Side-chain swaps in a minibinder against a Knr4/Smi1-like protein

The target was a Knr4/Smi1-like domain-containing protein.

Target sequence: MISIKEFIEWAKASCWNIKENEKCDVNLSNEVRERYKAIPYEYFEFLKQVKQCISSNEKSWFLCEEEYDGKSDIVFKWNEFEILSLEAAGDDSEWKNEIKNWWNRYFPILISVDNGYSFYAIDMESENGTIVYGCEPEFEEVDAAADNFIEFLQMIVNMERQL

Starting binder sequence: SHFLPKLFFEYMITVKRHKHTLRKLKAAGKTGSAEYIATAAALPIYERLYADTLAEVNARGPDLRDHRQ

Predicted starting complex, target first:
């Protein structure tokens, strides 16, 4: 199973735009911490080590501290798909509440604009931090993608080698 | 164009609204209603329009840095 360090070295070798966090710390906003209270250990360790991680074609990126704080120069917000879904719901307060409750469970960690909008998120109600995949137009309809964050990193490496 | 073309966004939202309406009416036992029948008939039309605009957006390549500005 790949380590976070091994993933970082793989990403550098694969021409991903990756920037390491020299201080190995992370300061998430109160909003994110209150909304997503039990962030899985491996993902928190990733956030401490990685400040930026953008795929080689620049159409997919991990959400790091600056994305969650709104300080990134990427125009997509960390909660962009929640915002889009709330726009679709319009004045339907019941549907808006369903959307908000849904995204309280699913913590987004990677966004892609490669072939439309898609994301990966952590199921915060799962015991081991199951990673799910969702995409437009529904967004709030997901499939399991990996059993945990480390397996998700391994999945990315495996998919890129087959390309 | 820039960020996903406005039309692609509108079709994506329209598809999402139609699917939500169908789920809501089905849960209410109203699959025989005029609204359900009309929405179900319209959905594949909007799904095709959405798919056609997605193919055009993907051919142009979205620009991450200025889509909503």
């Amino acid at each position: 199973m790949i380590s976070i360090k091994e993933f970082i070295e793989w990403a550098k070798a694969s021409c991903w735009n990756i920037k390491e966090n020299e201080k190995c710390d992370v300061n998430l906003s109160n909003e994110v911490r209150e909304r997503y209270k039990a962030i899985p250990y491996e993902y928190f360790e990733f956030l401490k080590q990685v400040k930026q991680c953008i795929s080689s074609n620049e159409k997919s990126w991990f959400l790091c501290e600056e994305e969650y704080d709104g300080k990134s120069d990427i125009v997509f917000k960390w909660n962009e798909f929640e915002i889009l879904s709330l726009e679709a719901a319009g004045d339907d307060s019941e549907w808006k509440n369903e959307i908000k409750n849904w995204w309280n469970r699913y913590f987004p960690i990677l966004i892609s604009v490669d072939n439309g909008y898609s994301f990966y998120a952590i199921d915060m109600e799962s015991e081991n931090g199951t990673i799910v995949y969702g995409c437009e137009p529904e967004f709030e309809e997901v499939d399991a993608a990996a059993d945990n964050f480390i397996e998700f990193l391994q999945m990315i490496v495996n998919m890129e080698r087959q390309l | 164009s820039h960020f996903l073309p406005k039309l692609f966004f509108e079709y994506m939202i329209t598809v999402k609204r139609h699917k939500h309406t169908l789920r809501k009416l089905k849960a209410a036992g109203k699959t025989g209603s005029a609204e359900y029948i009309a929405t179900a008939a319209a959905l594949p039309i909007y799904e095709r329009l959405y798919a056609d605009t997605l193919a055009e957006v993907n051919a142009r390549g979205p620009d991450l840095r200025d889509h909503r500005q």

All structures and outcomes here came from computational prediction, and none was measured.

The first design swapped L64→H in the binder's third helix, and predicted binding was unchanged. Leucine had rested against the target's E58, W61 and F76, with a backbone hydrogen bond to V75, whereas histidine only grazed V75 and F76. A new hydrogen bond from binder H67 to target E80 may have offset the loss. The starting sequence remained the template, the best design so far and the base for further swaps.

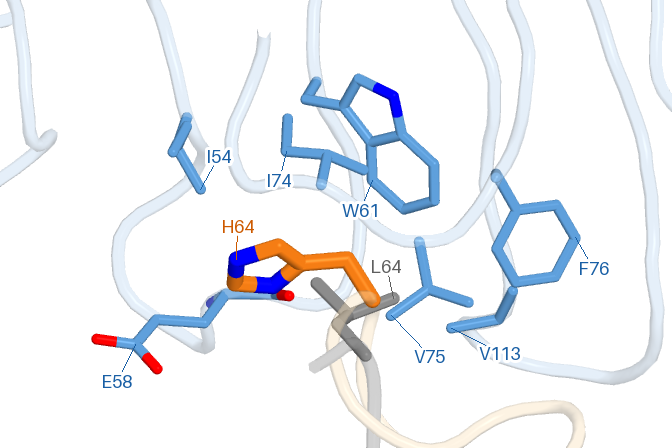
L64→H near target E58, W61, V75 and F76, with the old side chain in gray, the new one in orange and target residues in blue. Only one of the repeated predictions is pictured each time, with dashes for its possible hydrogen bonds; only those that persist from model to model count as bonds in the text.

Combining R17→K, L54→V, L64→E and R65→M gave a poorer predicted binder. In the first helix, lysine kept arginine's contact with target W95 but lost its hydrogen bonds to the backbone of E87 and A88. Valine, in the second helix, settled against target E136, while neither new residue in the third helix held a steady contact. No single swap could be blamed.

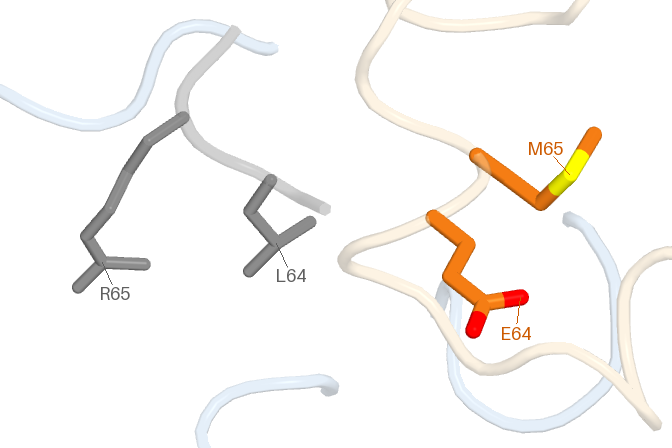
L64→E and R65→M, with the old binder overlaid on the new pose and no target residue near enough to draw.

With F3→M, F8→N, R17→L and K19→D, all in the first helix, the modelled interface deteriorated. Binder positions 3 and 8 had no lasting contact before or after. Leucine at 17 retained only target W95, and aspartate at 19 put a negative charge beside target E138. The binder also shifted, and its L64 let go of target W61 and V75, so the cost may have been spread widely.

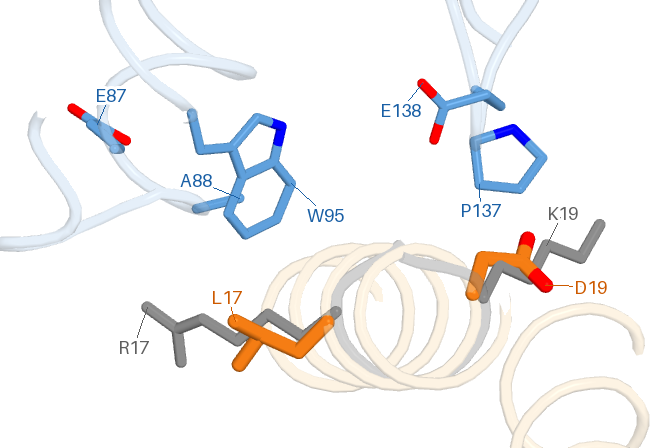
R17→L and K19→D beside target E87, A88, W95 and E138.

R68→Q, near the end of the third helix, came out level with the template. Arginine had hydrogen-bonded to the backbone of target V75 while sitting close to the positive K77. Glutamine made no stable contact, so losing a bond and relieving a repulsion may have cancelled out.

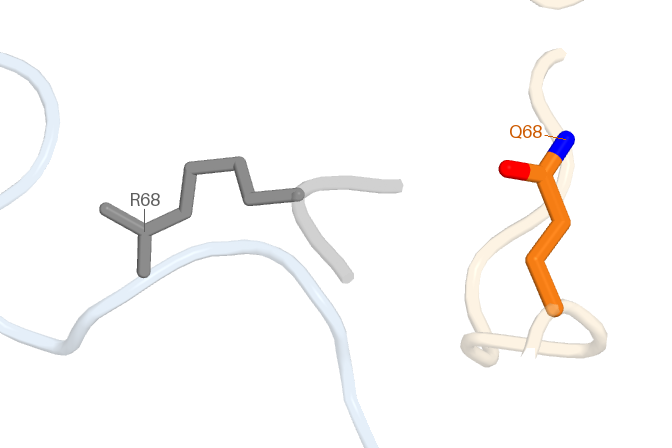
R68→Q, with the old binder overlaid on the new pose and no target residue within drawing range.

On its own, R17→W left predicted binding about the same. Tryptophan gave up arginine's backbone hydrogen bonds and only brushed target A88 and W95, while binder K24 gained a salt bridge to target D92. The arginine's bonds therefore seemed dispensable here.

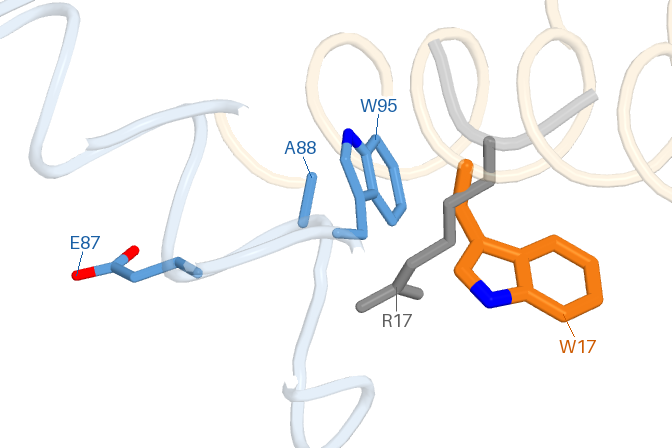
R17→W next to target E87, A88 and W95.

The swap I13→K, in the first helix, came out far ahead in the prediction. Isoleucine had lain against target E87 and A88, placing a purely hydrophobic group beside an acid. Lysine preserved that packing and added a salt bridge to E87, plausibly because it offers both a long carbon chain and a positive tip. Elsewhere, binder F8 and L54 gained contact with target E136, and binder K24 paired with target D92. This design became the template.

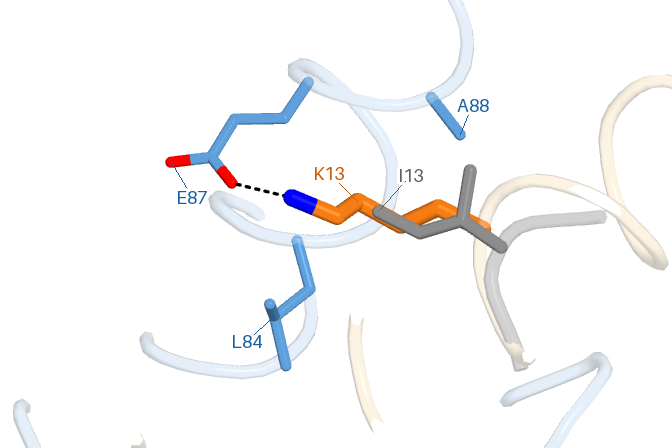
I13→K alongside target L84, E87 and A88.

Next came K16→Q, Y50→K, N58→Q and P62→G, and the modelled interface improved. Glutamine at 16 kept a hydrogen bond to target S85 and bonded to the backbone of P137 instead of E138, giving up a salt bridge to E140. In the second helix, lysine at 50 replaced tyrosine's hydrogen bond to target E136 with a salt bridge, and glutamine at 58 bonded to target N115 and the backbone of D114. Glycine, in the following loop, kept a backbone bond to target K59 but lost proline's contact with V113. The credit could not be divided, and all four swaps entered the template.

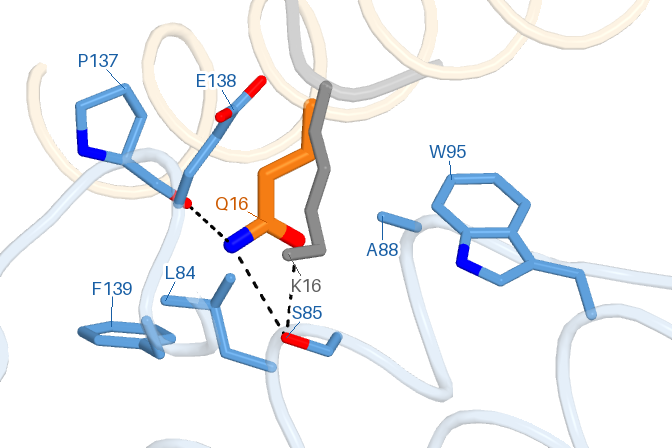
K16→Q among target S85, A88, W95, P137 and E138.

R17→I made little difference to predicted binding. Isoleucine could not reproduce arginine's hydrogen bond to the backbone of target A88, but it still leaned on A88 and W95. Nonpolar contact appeared to serve this patch about equally well, and the template kept its arginine.

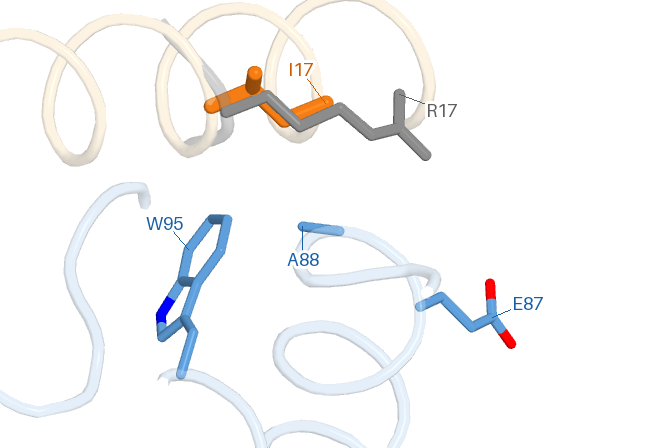
R17→I with target E87, A88 and W95.

A design carrying Q16→S, R17→W, K50→Y and H67→V fell far behind in the prediction. The short serine lost glutamine's bonds to target S85 and P137, and tryptophan held only W95. Tyrosine turned the salt bridge with target E136 back into a hydrogen bond. In the third helix, valine lost histidine's packing against target F76 and its bond to E80. Tryptophan had been tolerated in an earlier template, which hinted that the other swaps, or the combination, did the damage.

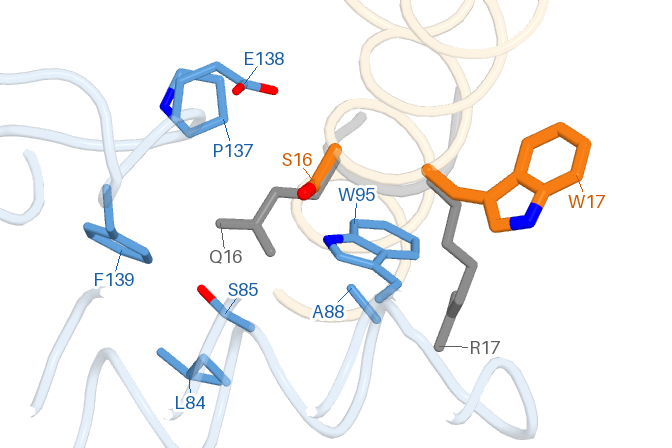
Q16→S and R17→W near target S85, A88, W95 and P137.

Predicted binding was reduced by K50→G. With no side chain, position 50 lost its salt bridge to target E136 and made no other steady contact, and binder G62 lost its bond to target K59. Leaving E136 without this partner was a likely cause, although glycine also tends to destabilize helices.

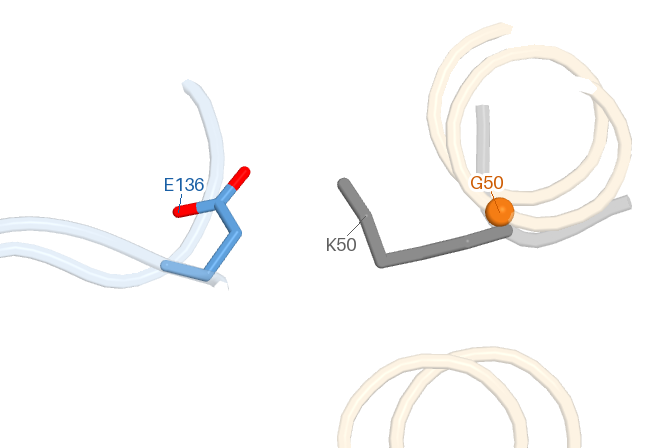
K50→G opposite target E136.

After R68→K, the modelled interface was about as good as before. In this template, arginine formed salt bridges with target E80 and E87. Lysine kept the one to E80 and lay against V75 and F76, while binder H67 moved its hydrogen bond from target E80 to Y117. It looked like an even trade, and the swap was not kept.

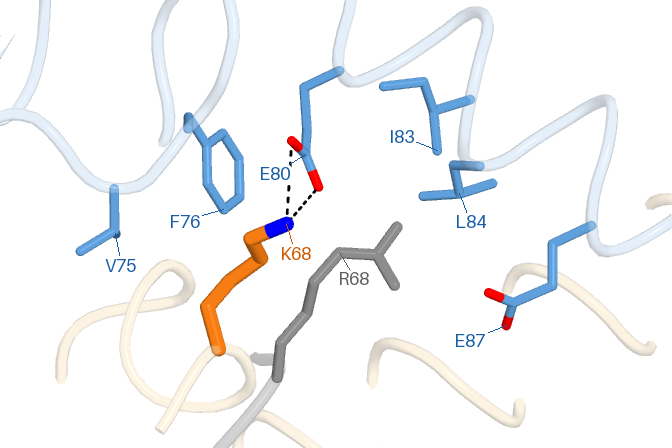
R68→K among target V75, F76, E80 and E87.

V15→Y, in the first helix, produced a poorer predicted binder. Valine had sat against target P137, and tyrosine touched both P137 and E138. Binder Q16 lost its hydrogen bond to target S85, but that had also happened harmlessly with R17→I. The ring may have been an awkward fit, though the contacts gave no clear explanation.

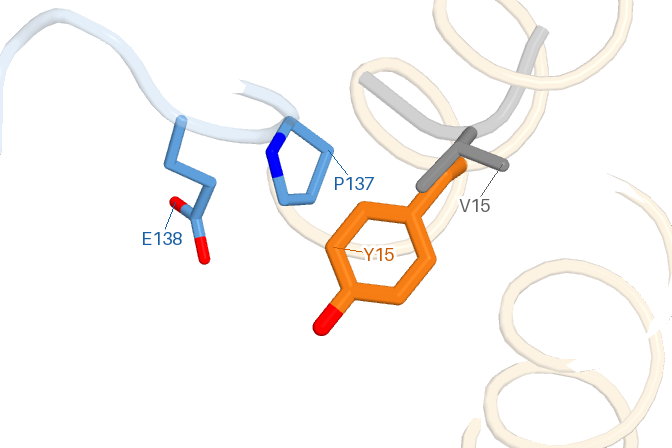
V15→Y beside target P137 and E138.

The K50→H design finished roughly even with the template, which stayed in place. Histidine exchanged the salt bridge to target E136 for a hydrogen bond and added contact with P137. Set beside the glycine result, this suggested that reaching E136 mattered more than carrying a full charge. Binder K13 also lost its salt bridge to target E87, a caution against crediting its earlier gain to that bridge alone.

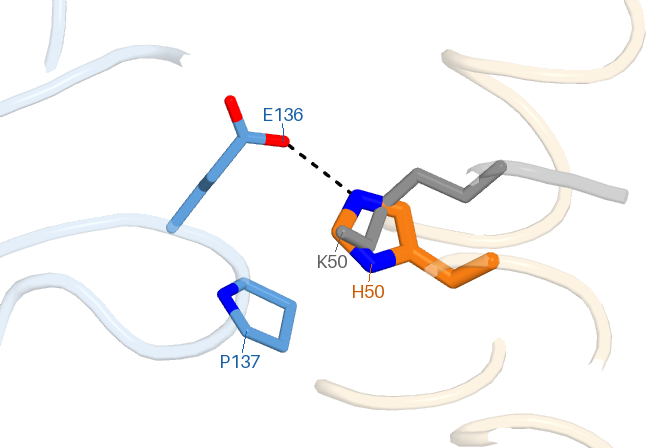
K50→H next to target E136 and P137.

With F9→V, early in the first helix, predicted binding improved. Phenylalanine had contacted target L84 and Y117, and valine kept only Y117. Binder K13 also came away from target L84, while binder Q16 moved from target S85 to A88. A smaller side chain may have let the helix settle more comfortably, but the contacts alone did not account for the gain. This became the new template.

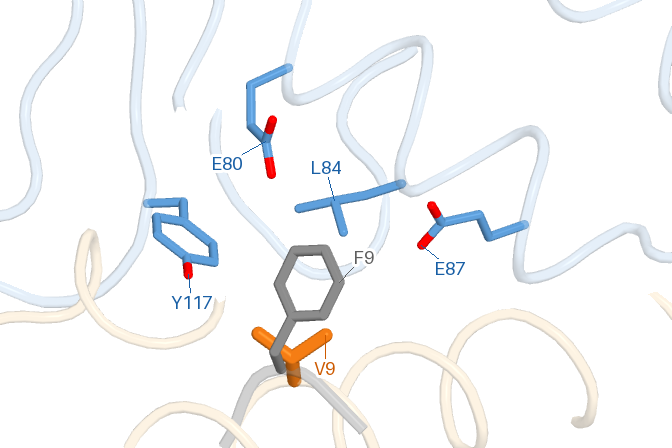
F9→V near target E80, L84, E87 and Y117.

R17→Q brought no real change in the prediction and was not carried forward. Glutamine matched arginine's hydrogen bond to the backbone of target A88 and its packing against A88 and W95, further evidence that this position did not need a positive charge.

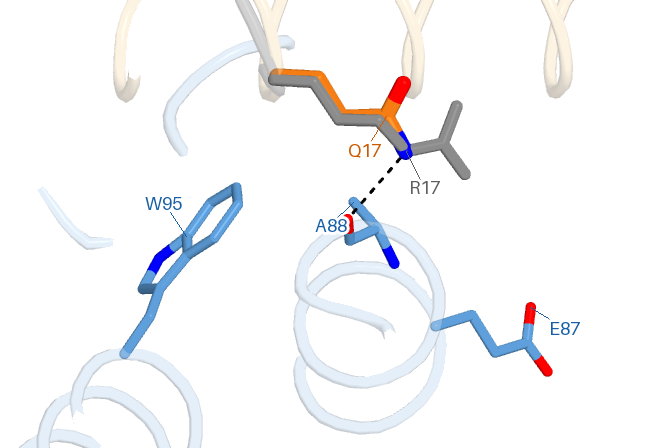
R17→Q beside target E87, A88 and W95.

Together, V15→K, K19→D, K50→R and G62→E left predicted binding unchanged. Aspartate at 19 replaced a salt bridge to target E138 with a like-charge encounter, but lysine at 15 formed its own bridge to E138 while still touching P137, perhaps compensating. Arginine at 50 maintained the pairing with target E136, and glutamate at 62 lost the backbone bond to target K59. None of these swaps was kept.

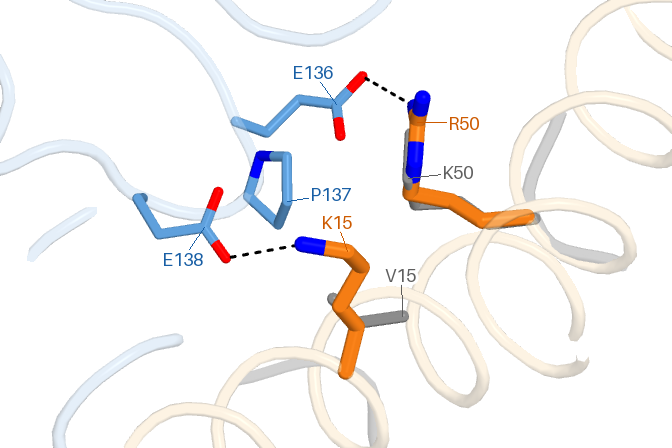
K50→R and V15→K with target E136, P137 and E138.

Q58→E, late in the second helix, came out neither ahead nor behind. Glutamine had hydrogen-bonded to target N115. Glutamate bonded to that residue's backbone and nestled against it, but brought a negative charge close to target D114. Added packing may have balanced the repulsion, and the template stood.

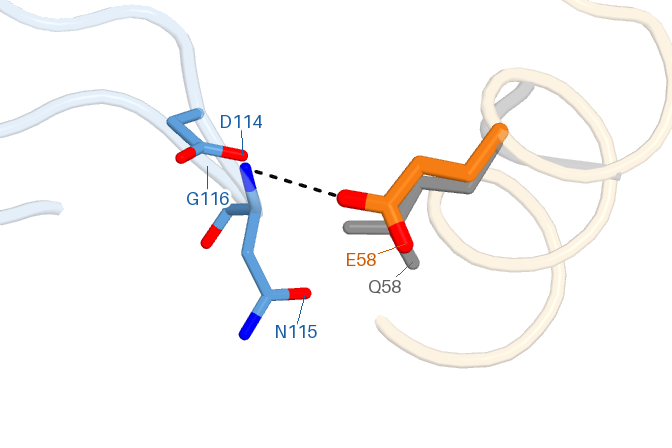
Q58→E alongside target D114, N115 and G116.

The modelled interface held steady with Q16→I. Isoleucine lost glutamine's hydrogen bond to the backbone of target P137, but stayed against A88 and P137 and picked up W95, which binder R17 released. Hydrophobic contact seemed able to stand in for the polar bond, without displacing the template.

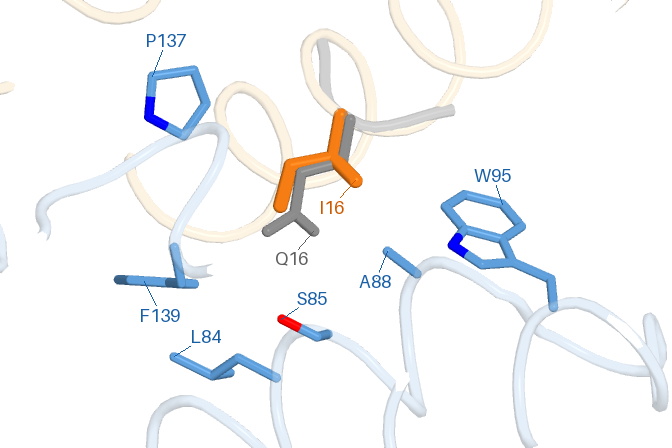
Q16→I among target S85, A88, W95 and P137.

The best design overall was the one that introduced F9→V, on top of I13→K, K16→Q, Y50→K, N58→Q and P62→G. It was a far better predicted binder than the start, and its interface was modelled with confidence.

Final binder sequence: SHFLPKLFVEYMKTVQRHKHTLRKLKAAGKTGSAEYIATAAALPIYERLKADTLAEVQARGGDLRDHRQ

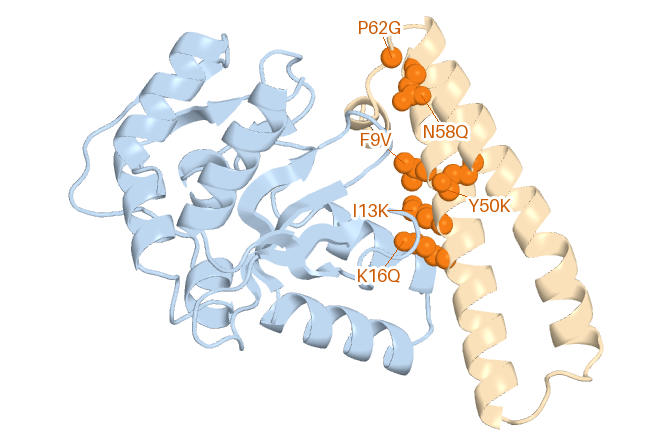
The whole final complex, with the target in pale blue, the binder in pale orange and side chains that differ from the start as orange spheres.

Against this target, the predictions favor a binder that sets positive side chains around a modest hydrophobic core. In the first helix, M12 supplied that core against target L84, Y117, P137 and F139. Around it, binder K13 paired with target E87, binder K19 and R23 with target E138, and binder K24 with target D92. Lysine at 13 had the strongest support from a single swap, whereas positions 12, 23 and 24 were never varied. Compact valine was preferred to the aromatic residue tested at both 9 and 15. Position 16 accepted glutamine or isoleucine, each able to reach target A88 and P137, and position 17 tolerated charged, polar and hydrophobic side chains.

Beyond that helix, the predictions favor a side chain at binder position 50 that can bond to target E136, such as lysine or histidine, and a hydrogen-bonding residue at 58 for target N115. In the third helix, binder L64, R65 and H67 covered target W61, F76, V113 and Y117, and either arginine or lysine at 68 could pair with target E80. The clearest things to avoid are isoleucine at 13, glycine at 50 and tyrosine at 15. Shortening positions 16 and 67, or placing an acid at 64, or at 19 with no compensating positive charge nearby, also looked risky, though that evidence came only from combined swaps.